# Nanobody variants against Salmonella exodeoxyribonuclease VIII

This site on exodeoxyribonuclease VIII from Salmonella enterica posed a problem of mixed chemistry. Hydrophobic side chains lay among glutamate-rich helices, so a nanobody had to cover nonpolar surface while accommodating charged groups that are costly to remove from water. All structures and binding effects described here were inferred by computation, and none was measured.

Target sequence: MDTEKTKSLDTGTAFHCRVLEPEEFSKRFIIAPEFNRRTSAGKEEEKTFLEECARTGITVLTAEEGRKIEFMYQSVMALTECIAGEVDQ

Starting nanobody: QVQLQESGGGLVQAGGSLRLSCAASERLSSMNSMGWYRQAPGKEREFVATIYDNGRTTYADSVKGRFTISRDNAKNTVYLQMNSLKPEDTAVYYCAAQVVSPDRYGLYWGQGTQVTVSS

The two are predicted to dock like this:
């Protein structure tokens, strides 16, 4: 079984928050570590993480989603620096 | 690469307390999480506790209420306060850190520190 719904996240909402409201991003979103689900330790670590996130209502981003958001964020910051004359394109 | 150094292990009587320390070679804010794991002889390594970069903490059921993970960002150090220790807590305790970023990714481990709880 996979719960595709529990992995589903509005990446666009998280990305916009990351760019426009970085302090709010850290309050609303957390990037999960990669858990080794093949081991008992990894399974328990994932379970406790998800329980804590559910308790506090924070939106979980997978490590992959976090990497995508950071990549997009860095691309926007590079363009901003190019416009300001810091990056020769 | 992140280097982690554990300390504070030792021999303690059941019911006693110990505090483990894990000093990191980089600022704690550059890591997505840091945590403690333990392994007794002949057993699979098990999760103990993790602290995340937003300050949230999680605990294995077996240690909840007895162990507390914390950090001191000024000292680049994460702690594990272990109270009400039991013989079952005897293990080598490892510190670990995970970095999850687009240009750098890794899971880093310390060398381990022995904790022995005598009955």
């Amino acid at each position: 079984m996979d719960t595709e719904k529990t992995k589903s996240l509005d990446t666009g909402t998280a990305f916009h928050c990351r760019v426009l409201e970085p302090e709010e991003f850290s309050k609303r979103f957390i990037i999960a570590p990669e858990f080794n689900r093949r081991t008992s330790a990894g399974k328990e670590e994932e379970k406790t993480f998800l329980e804590e996130c559910a308790r506090t209502g924070i939106t979980v981003l997978t490590a992959e989603e976090g990497r995508k958001i950071e990549f997009m964020y860095q691309s926007v910051m590079a363009l901003t620096e190019c416009i300001a004359g810091e990056v020769d394109q | 690469q992140v280097q982690l150094q554990e300390s504070g292990g030792g021999l303690v009587q059941a019911g006693g307390s110990l505090r483990l320390s894990c000093a990191a070679s980089e600022r704690l804010s550059s890591m997505n999480s840091m945590g403690w794991y333990r392994q007794a002889p002949g057993k699979e390594r098990e999760f103990v506790a993790t602290i995340y970069d937003n300050g949230r903490t999680t605990y294995a059921d077996s240690v909840k209420g007895r162990f507390t993970i914390s950090r001191d960002n000024a000292k680049n150090t994460v702690y594990l306060q272990m109270n009400s220790l039991k013989p079952e807590d005897t293990a080598v305790y490892y510190c670990a850190a995970q970095v999850v970023s687009p240009d750098r990714y890794g899971l880093y481990w310390g060398q381990g520190t022995q904790v022995t709880v005598s009955s």

Residues are numbered sequentially along each chain rather than by an antibody scheme. In the starting model, the binder's framework and CDR2 lay along the target helix carrying Glu45 and Phe49, while CDR3 reached target Pro33, Glu34 and Glu70. Each variant was made from and compared with the best design at that point, called the parent.

## 1. Tyr52→Phe and Arg56→Gly

Together, the CDR2 substitutions Tyr52→Phe and Arg56→Gly made the modelled interaction far weaker. In the parent, Tyr52 rested against target Ile30, Pro33 and Phe49, while Arg56 hydrogen-bonded to target Thr56 and lay against it and Ile58. The variant lost a hydroxyl and an entire side chain, and could not be placed reliably on the target. This comparison could not apportion the damage, and neither change was kept.

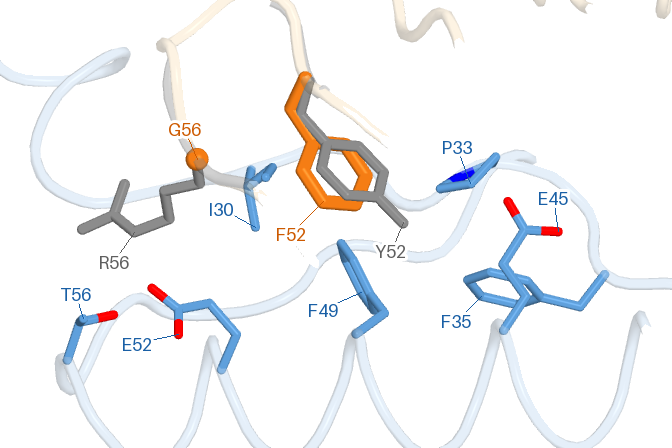
Tyr52→Phe and Arg56→Gly overlaid on the parent's pose near target Ile30, Phe49 and Thr56, with old side chains gray, new ones orange and target residues blue. The close-ups each come from a single predicted structure, whose polar contacts are dashed; only those that persist from model to model count as bonds in the text.

## 2. Tyr52→Thr

With Tyr52→Thr, the modelled interaction became much weaker, and the parent stayed. No dependable binding arrangement emerged. Threonine retains a hydroxyl but was probably too short to span target Ile30, Pro33 and Phe49 as the tyrosine ring had.

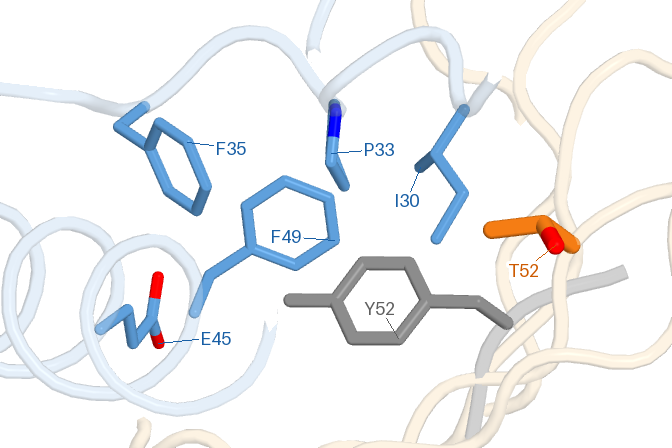
Tyr52→Thr beside target Ile30, Pro33, Phe35, Glu45 and Phe49.

## 3. Arg56→Glu

Arg56→Glu sharply weakened the modelled interaction and was discarded. Arginine had reached target Thr56 and Ile58, whereas the variant's placement was uncertain. Reversing the charge would put a carboxylate near target Glu52, making repulsion a plausible cause.

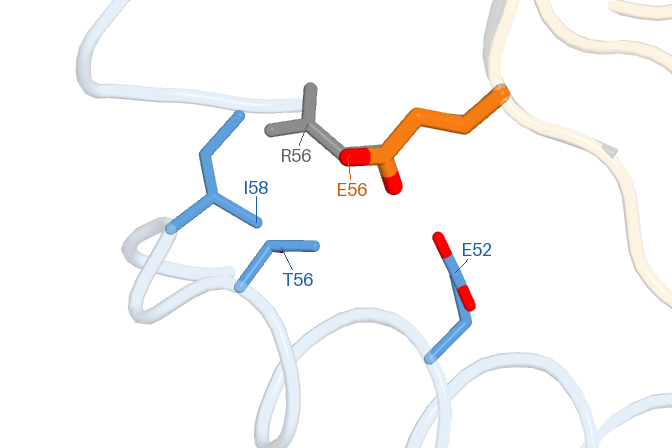
Arg56→Glu superimposed on the parent's pose, with target Glu52, Thr56 and Ile58.

## 4. Tyr52→Leu

The modelled interaction was far weaker after Tyr52→Leu, so tyrosine remained. Leucine might seem suited to the nonpolar patch of target Ile30, Pro33 and Phe49, but the prediction settled on no convincing complex. Hydrophobicity alone apparently could not replace a flat ring with a polar edge.

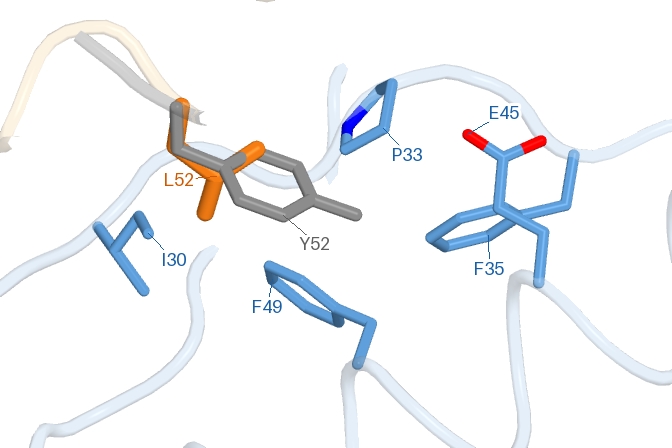
Tyr52→Leu laid onto the parent's pose near target Ile30, Pro33 and Phe49.

## 5. Tyr59→Phe and Gln98→Ile

Combining Tyr59→Phe in CDR2 with Gln98→Ile in CDR3 left the modelled interaction much weaker, and both were dropped. Tyr59 had only grazed target Thr48, while Gln98 had contacted target Pro33 and hydrogen-bonded to the Glu34 backbone. The variant had no trustworthy orientation from which to read new contacts. Branched isoleucine may have fitted poorly beside that target loop, or the Tyr59 hydroxyl may have mattered, but neither substitution was tested alone.

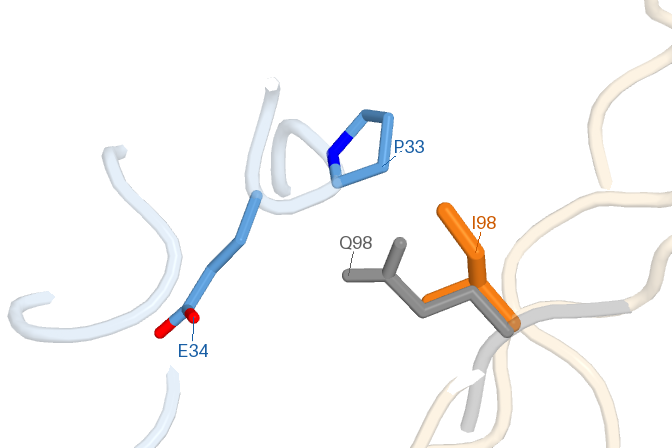
Gln98→Ile overlaid on the parent's pose beside target Pro33 and Glu34.

## 6. Tyr52→Ile

Tyr52→Ile greatly weakened the modelled interaction and was not retained. No reliable arrangement replaced tyrosine's packing against target Ile30, Pro33 and Phe49. Like leucine, isoleucine offered neither an aromatic face nor a polar group, and moving the branch point evidently did not compensate.

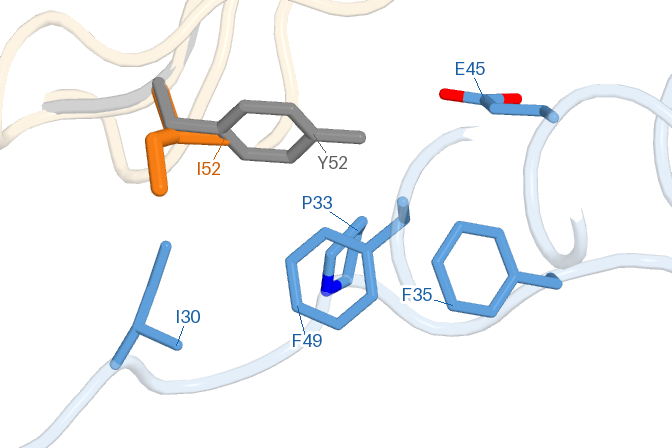
Tyr52→Ile placed in the parent's pose among target Ile30, Pro33, Phe35 and Phe49.

## 7. Tyr52→Phe

On its own, Tyr52→Phe gave a far weaker modelled interaction, leaving the parent unchanged. Phenylalanine preserved the ring that had met target Ile30, Pro33 and Phe49, yet the binder's position became uncertain. Removing the hydroxyl was therefore enough for a loss like that in variant 1. A polar group may suit the neighbourhood of target Glu45, although the parent's contacts showed no Tyr52 hydrogen bond to explain this.

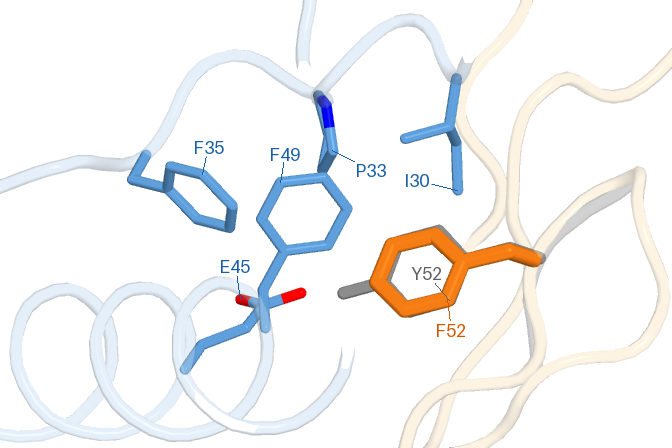
Tyr52→Phe superimposed on the parent's pose, with target Ile30, Pro33, Glu45 and Phe49.

## 8. Pro102→Leu

Pro102→Leu in CDR3 left the modelled interaction about the same. Proline lay against target Glu70, and leucine kept that contact while also reaching Phe71. The added nonpolar contact brought no clear benefit, perhaps because the loop lost proline's rigidity. Proline was kept.

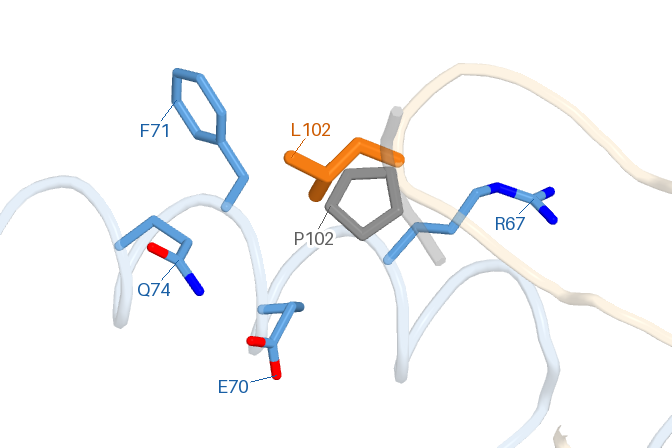
Pro102→Leu beside target Arg67, Glu70, Phe71 and Gln74.

## 9. Tyr52→Arg

A much weaker modelled interaction followed Tyr52→Arg, which was set aside. The variant could not be positioned with confidence. Arginine has length and hydrogen-bond donors, but its flexible, charged side chain was probably a poor substitute for a ring against target Ile30, Pro33 and Phe49.

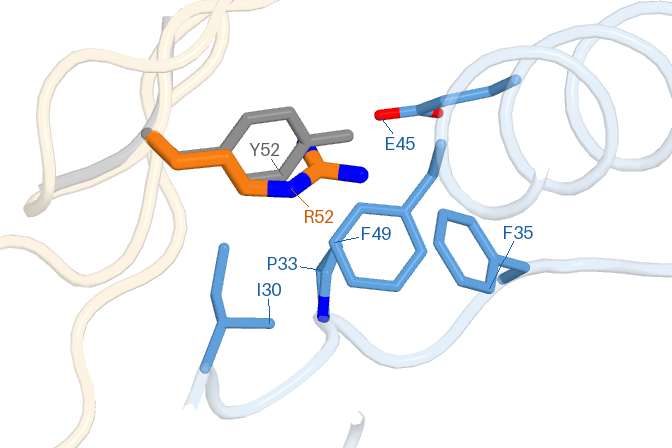
Tyr52→Arg laid onto the parent's pose near target Ile30, Pro33, Glu45 and Phe49.

## 10. Leu107→Arg

Leu107→Arg in CDR3 made the modelled interaction stronger. Leucine had made no consistent target contact, whereas arginine formed a salt bridge with target Glu45. Pairing that carboxylate with a positive charge probably explained some of the gain. Elsewhere in CDR3, Val100 gained packing against target Glu70, Pro102 reached target Gln74, and Tyr105 hydrogen-bonded to target Arg67. This variant became the parent.

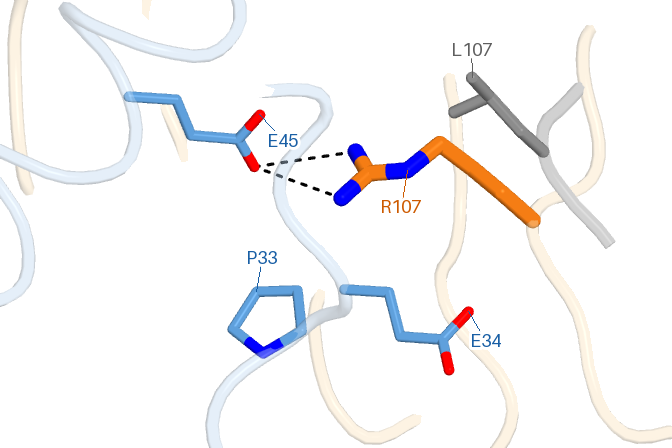
Leu107→Arg with target Pro33, Glu34 and Glu45.

## 11. Thr58→Ile

With Thr58→Ile in CDR2, the modelled interaction got weaker, and threonine stayed. Isoleucine preserved the contacts with target Thr48 and Glu52 and added Phe49, while binder Asn54 gained a hydrogen bond to the target Ser26 backbone. However, framework Asp61 lost its salt bridge to target Lys47 and its backbone hydrogen bond to target Glu44, along with a like-charge approach to that glutamate. The bulkier side chain may have shifted the binder, costing more than the new packing supplied.

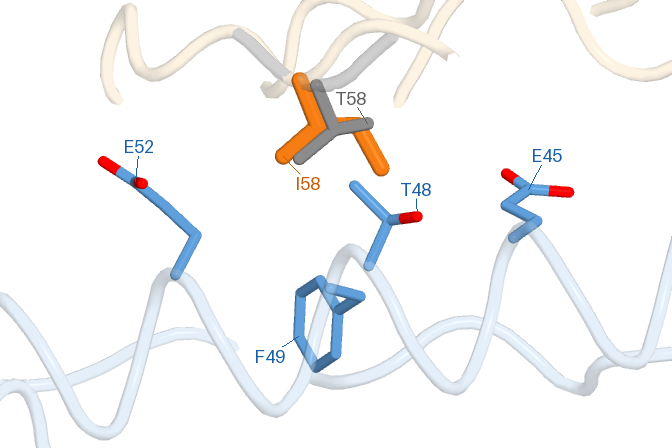
Thr58→Ile beside target Glu45, Thr48, Phe49 and Glu52.

## 12. Arg56→Met and Gln98→Ser

Together, Arg56→Met and Gln98→Ser strengthened the modelled interaction, and both were carried forward. In this parent, Arg56 lay against target Glu52 and Ile58 and hydrogen-bonded to Thr56. Methionine instead nestled among target Ile30, Phe49, Glu52 and Cys53, a largely nonpolar setting suited to its flexible, uncharged side chain.

Binder Gln98 had rested on target Pro33, which serine only brushed, and binder Tyr105 gained contact with target Ala63. Methionine's packing offered a plausible explanation, but the two substitutions were never separated, so the gain belonged to the pair.

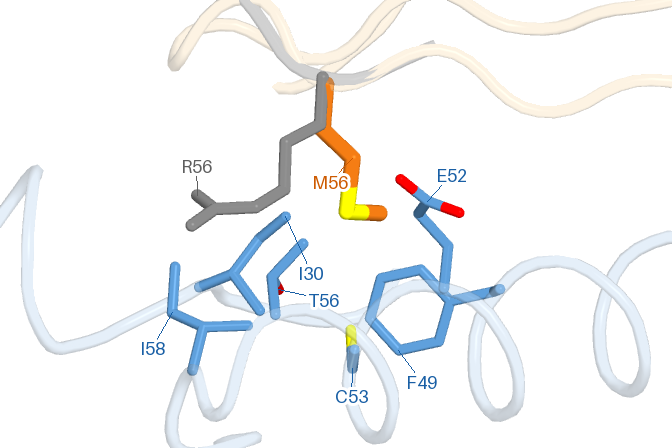
Arg56→Met among target Ile30, Phe49, Glu52, Cys53, Thr56 and Ile58.

## 13. Tyr105→Trp

The modelled interaction was essentially unchanged by Tyr105→Trp in CDR3. Tyrosine had contacted target Glu34, Ala63 and Arg67, and tryptophan retained only the charged partners. A larger ring seemed to offer nothing extra on this mostly polar surface, and it was not adopted.

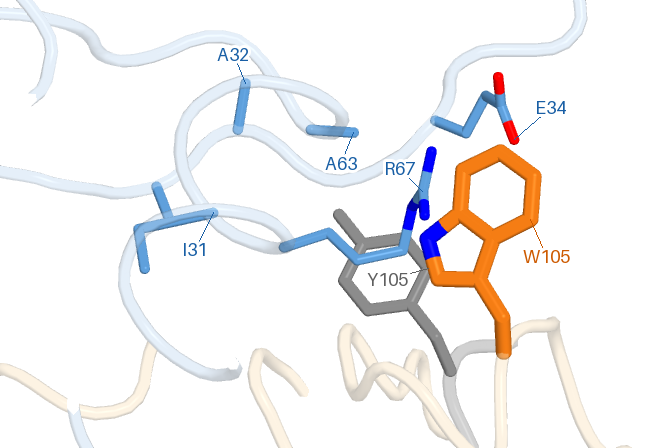
Tyr105→Trp near target Glu34, Ala63 and Arg67.

## 14. Tyr105→Ser

Tyr105→Ser produced a stronger modelled interaction and passed into the parent. Serine gave up the ring's packing against target Glu34, Ala63 and Arg67, keeping just a glancing contact with Arg67. The contacts did not explain the gain. A small polar residue may have let CDR3 settle more easily or left the nearby charges better hydrated.

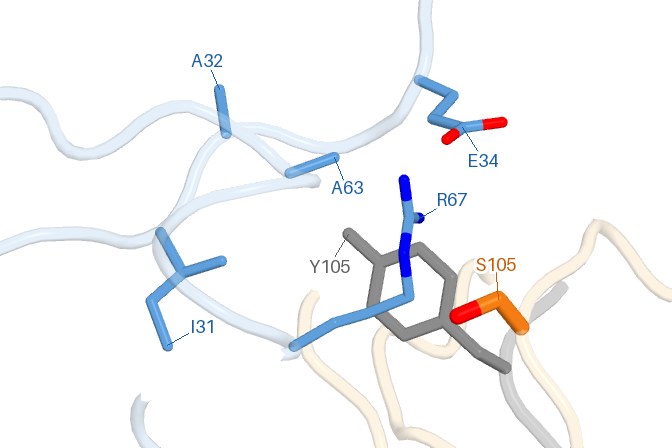
Tyr105→Ser with target Ile31, Ala32, Glu34, Ala63 and Arg67.

## 15. Thr50→Ser

After Thr50→Ser in CDR2, the modelled interaction held roughly level, so threonine was retained. Thr50 had hydrogen-bonded to target Glu45 in the starting design but only skimmed it in this parent, as did serine. Binder Arg107 gained a hydrogen bond to the target Glu34 backbone without clear benefit. Threonine's methyl group appeared to matter little.

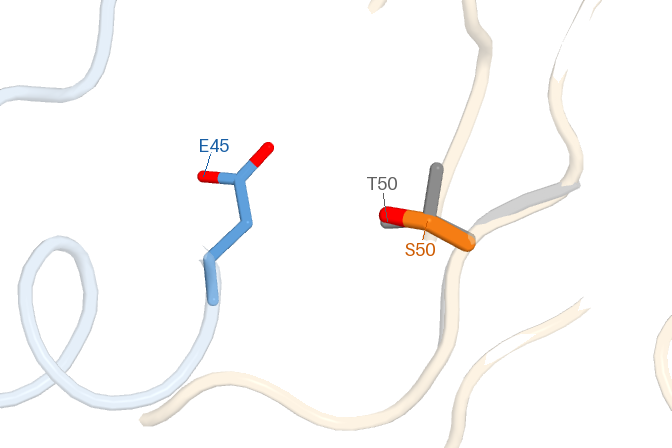
Tyr52's CDR2 neighbour at position 50, changed by Thr50→Ser, beside target Glu45.

## 16. Tyr52→His

Tyr52→His made no appreciable difference to the modelled interaction and was not carried forward. Histidine maintained contact with target Ile30 and Phe49 but lost Pro33. Alone among the replacements here, it shared tyrosine's combination of aromaticity and polarity, which may explain why it was tolerated. However, it was tested in an improved parent that might also have been more forgiving.

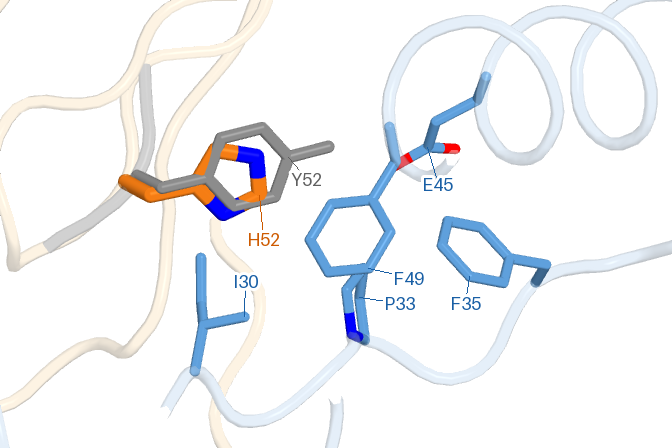
Tyr52→His among target Ile30, Pro33, Phe35, Glu45 and Phe49.

## The resulting design

The best design overall was variant 14, carrying Arg56→Met, Gln98→Ser, Tyr105→Ser and Leu107→Arg. Its modelled interaction was far stronger than the starting nanobody's, and its interface was predicted with confidence.

Final sequence: QVQLQESGGGLVQAGGSLRLSCAASERLSSMNSMGWYRQAPGKEREFVATIYDNGMTTYADSVKGRFTISRDNAKNTVYLQMNSLKPEDTAVYYCAASVVSPDRSGRYWGQGTQVTVSS

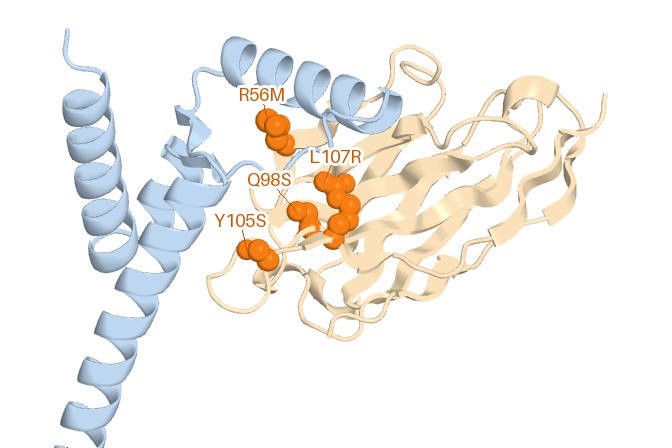
The whole final complex, with the target pale blue, the binder pale orange and side chains that differ from the start shown as orange spheres.

## What the predictions favored

The predictions favored polar partners for target Glu45, with a hydrogen bond from binder Tyr37 and a positive charge from Arg107. Over target Ile30 and Phe49, they favored a polar aromatic residue at binder position 52. Flexible, nonpolar Met56 covered the same patch, although its benefit was seen only together with small Ser98.

Along the neighbouring target helix, the binder's aromatic Phe47 covered Ala41, Glu44, Glu45 and Thr48, and its compact Thr58 met Thr48 and Glu52. Binder Glu44 hydrogen-bonded to target Ser40, and the binder Asp61 backbone to target Glu44. In CDR3, nonpolar Val100 contacted target Ile31, Ala63 and Gly66, while Pro102 met target Glu70, Phe71 and Gln74. The framework positions and Val100 were never varied, so their preferences remained untested.

The predictions argued against aliphatic residues, threonine, arginine or phenylalanine at binder position 52, negative charge at 56, isoleucine at 58, and the pairing of Phe59 with Ile98. Extra bulk brought no predicted gain at 102 or 105, and at 105 serine was favored over either aromatic residue despite making less contact.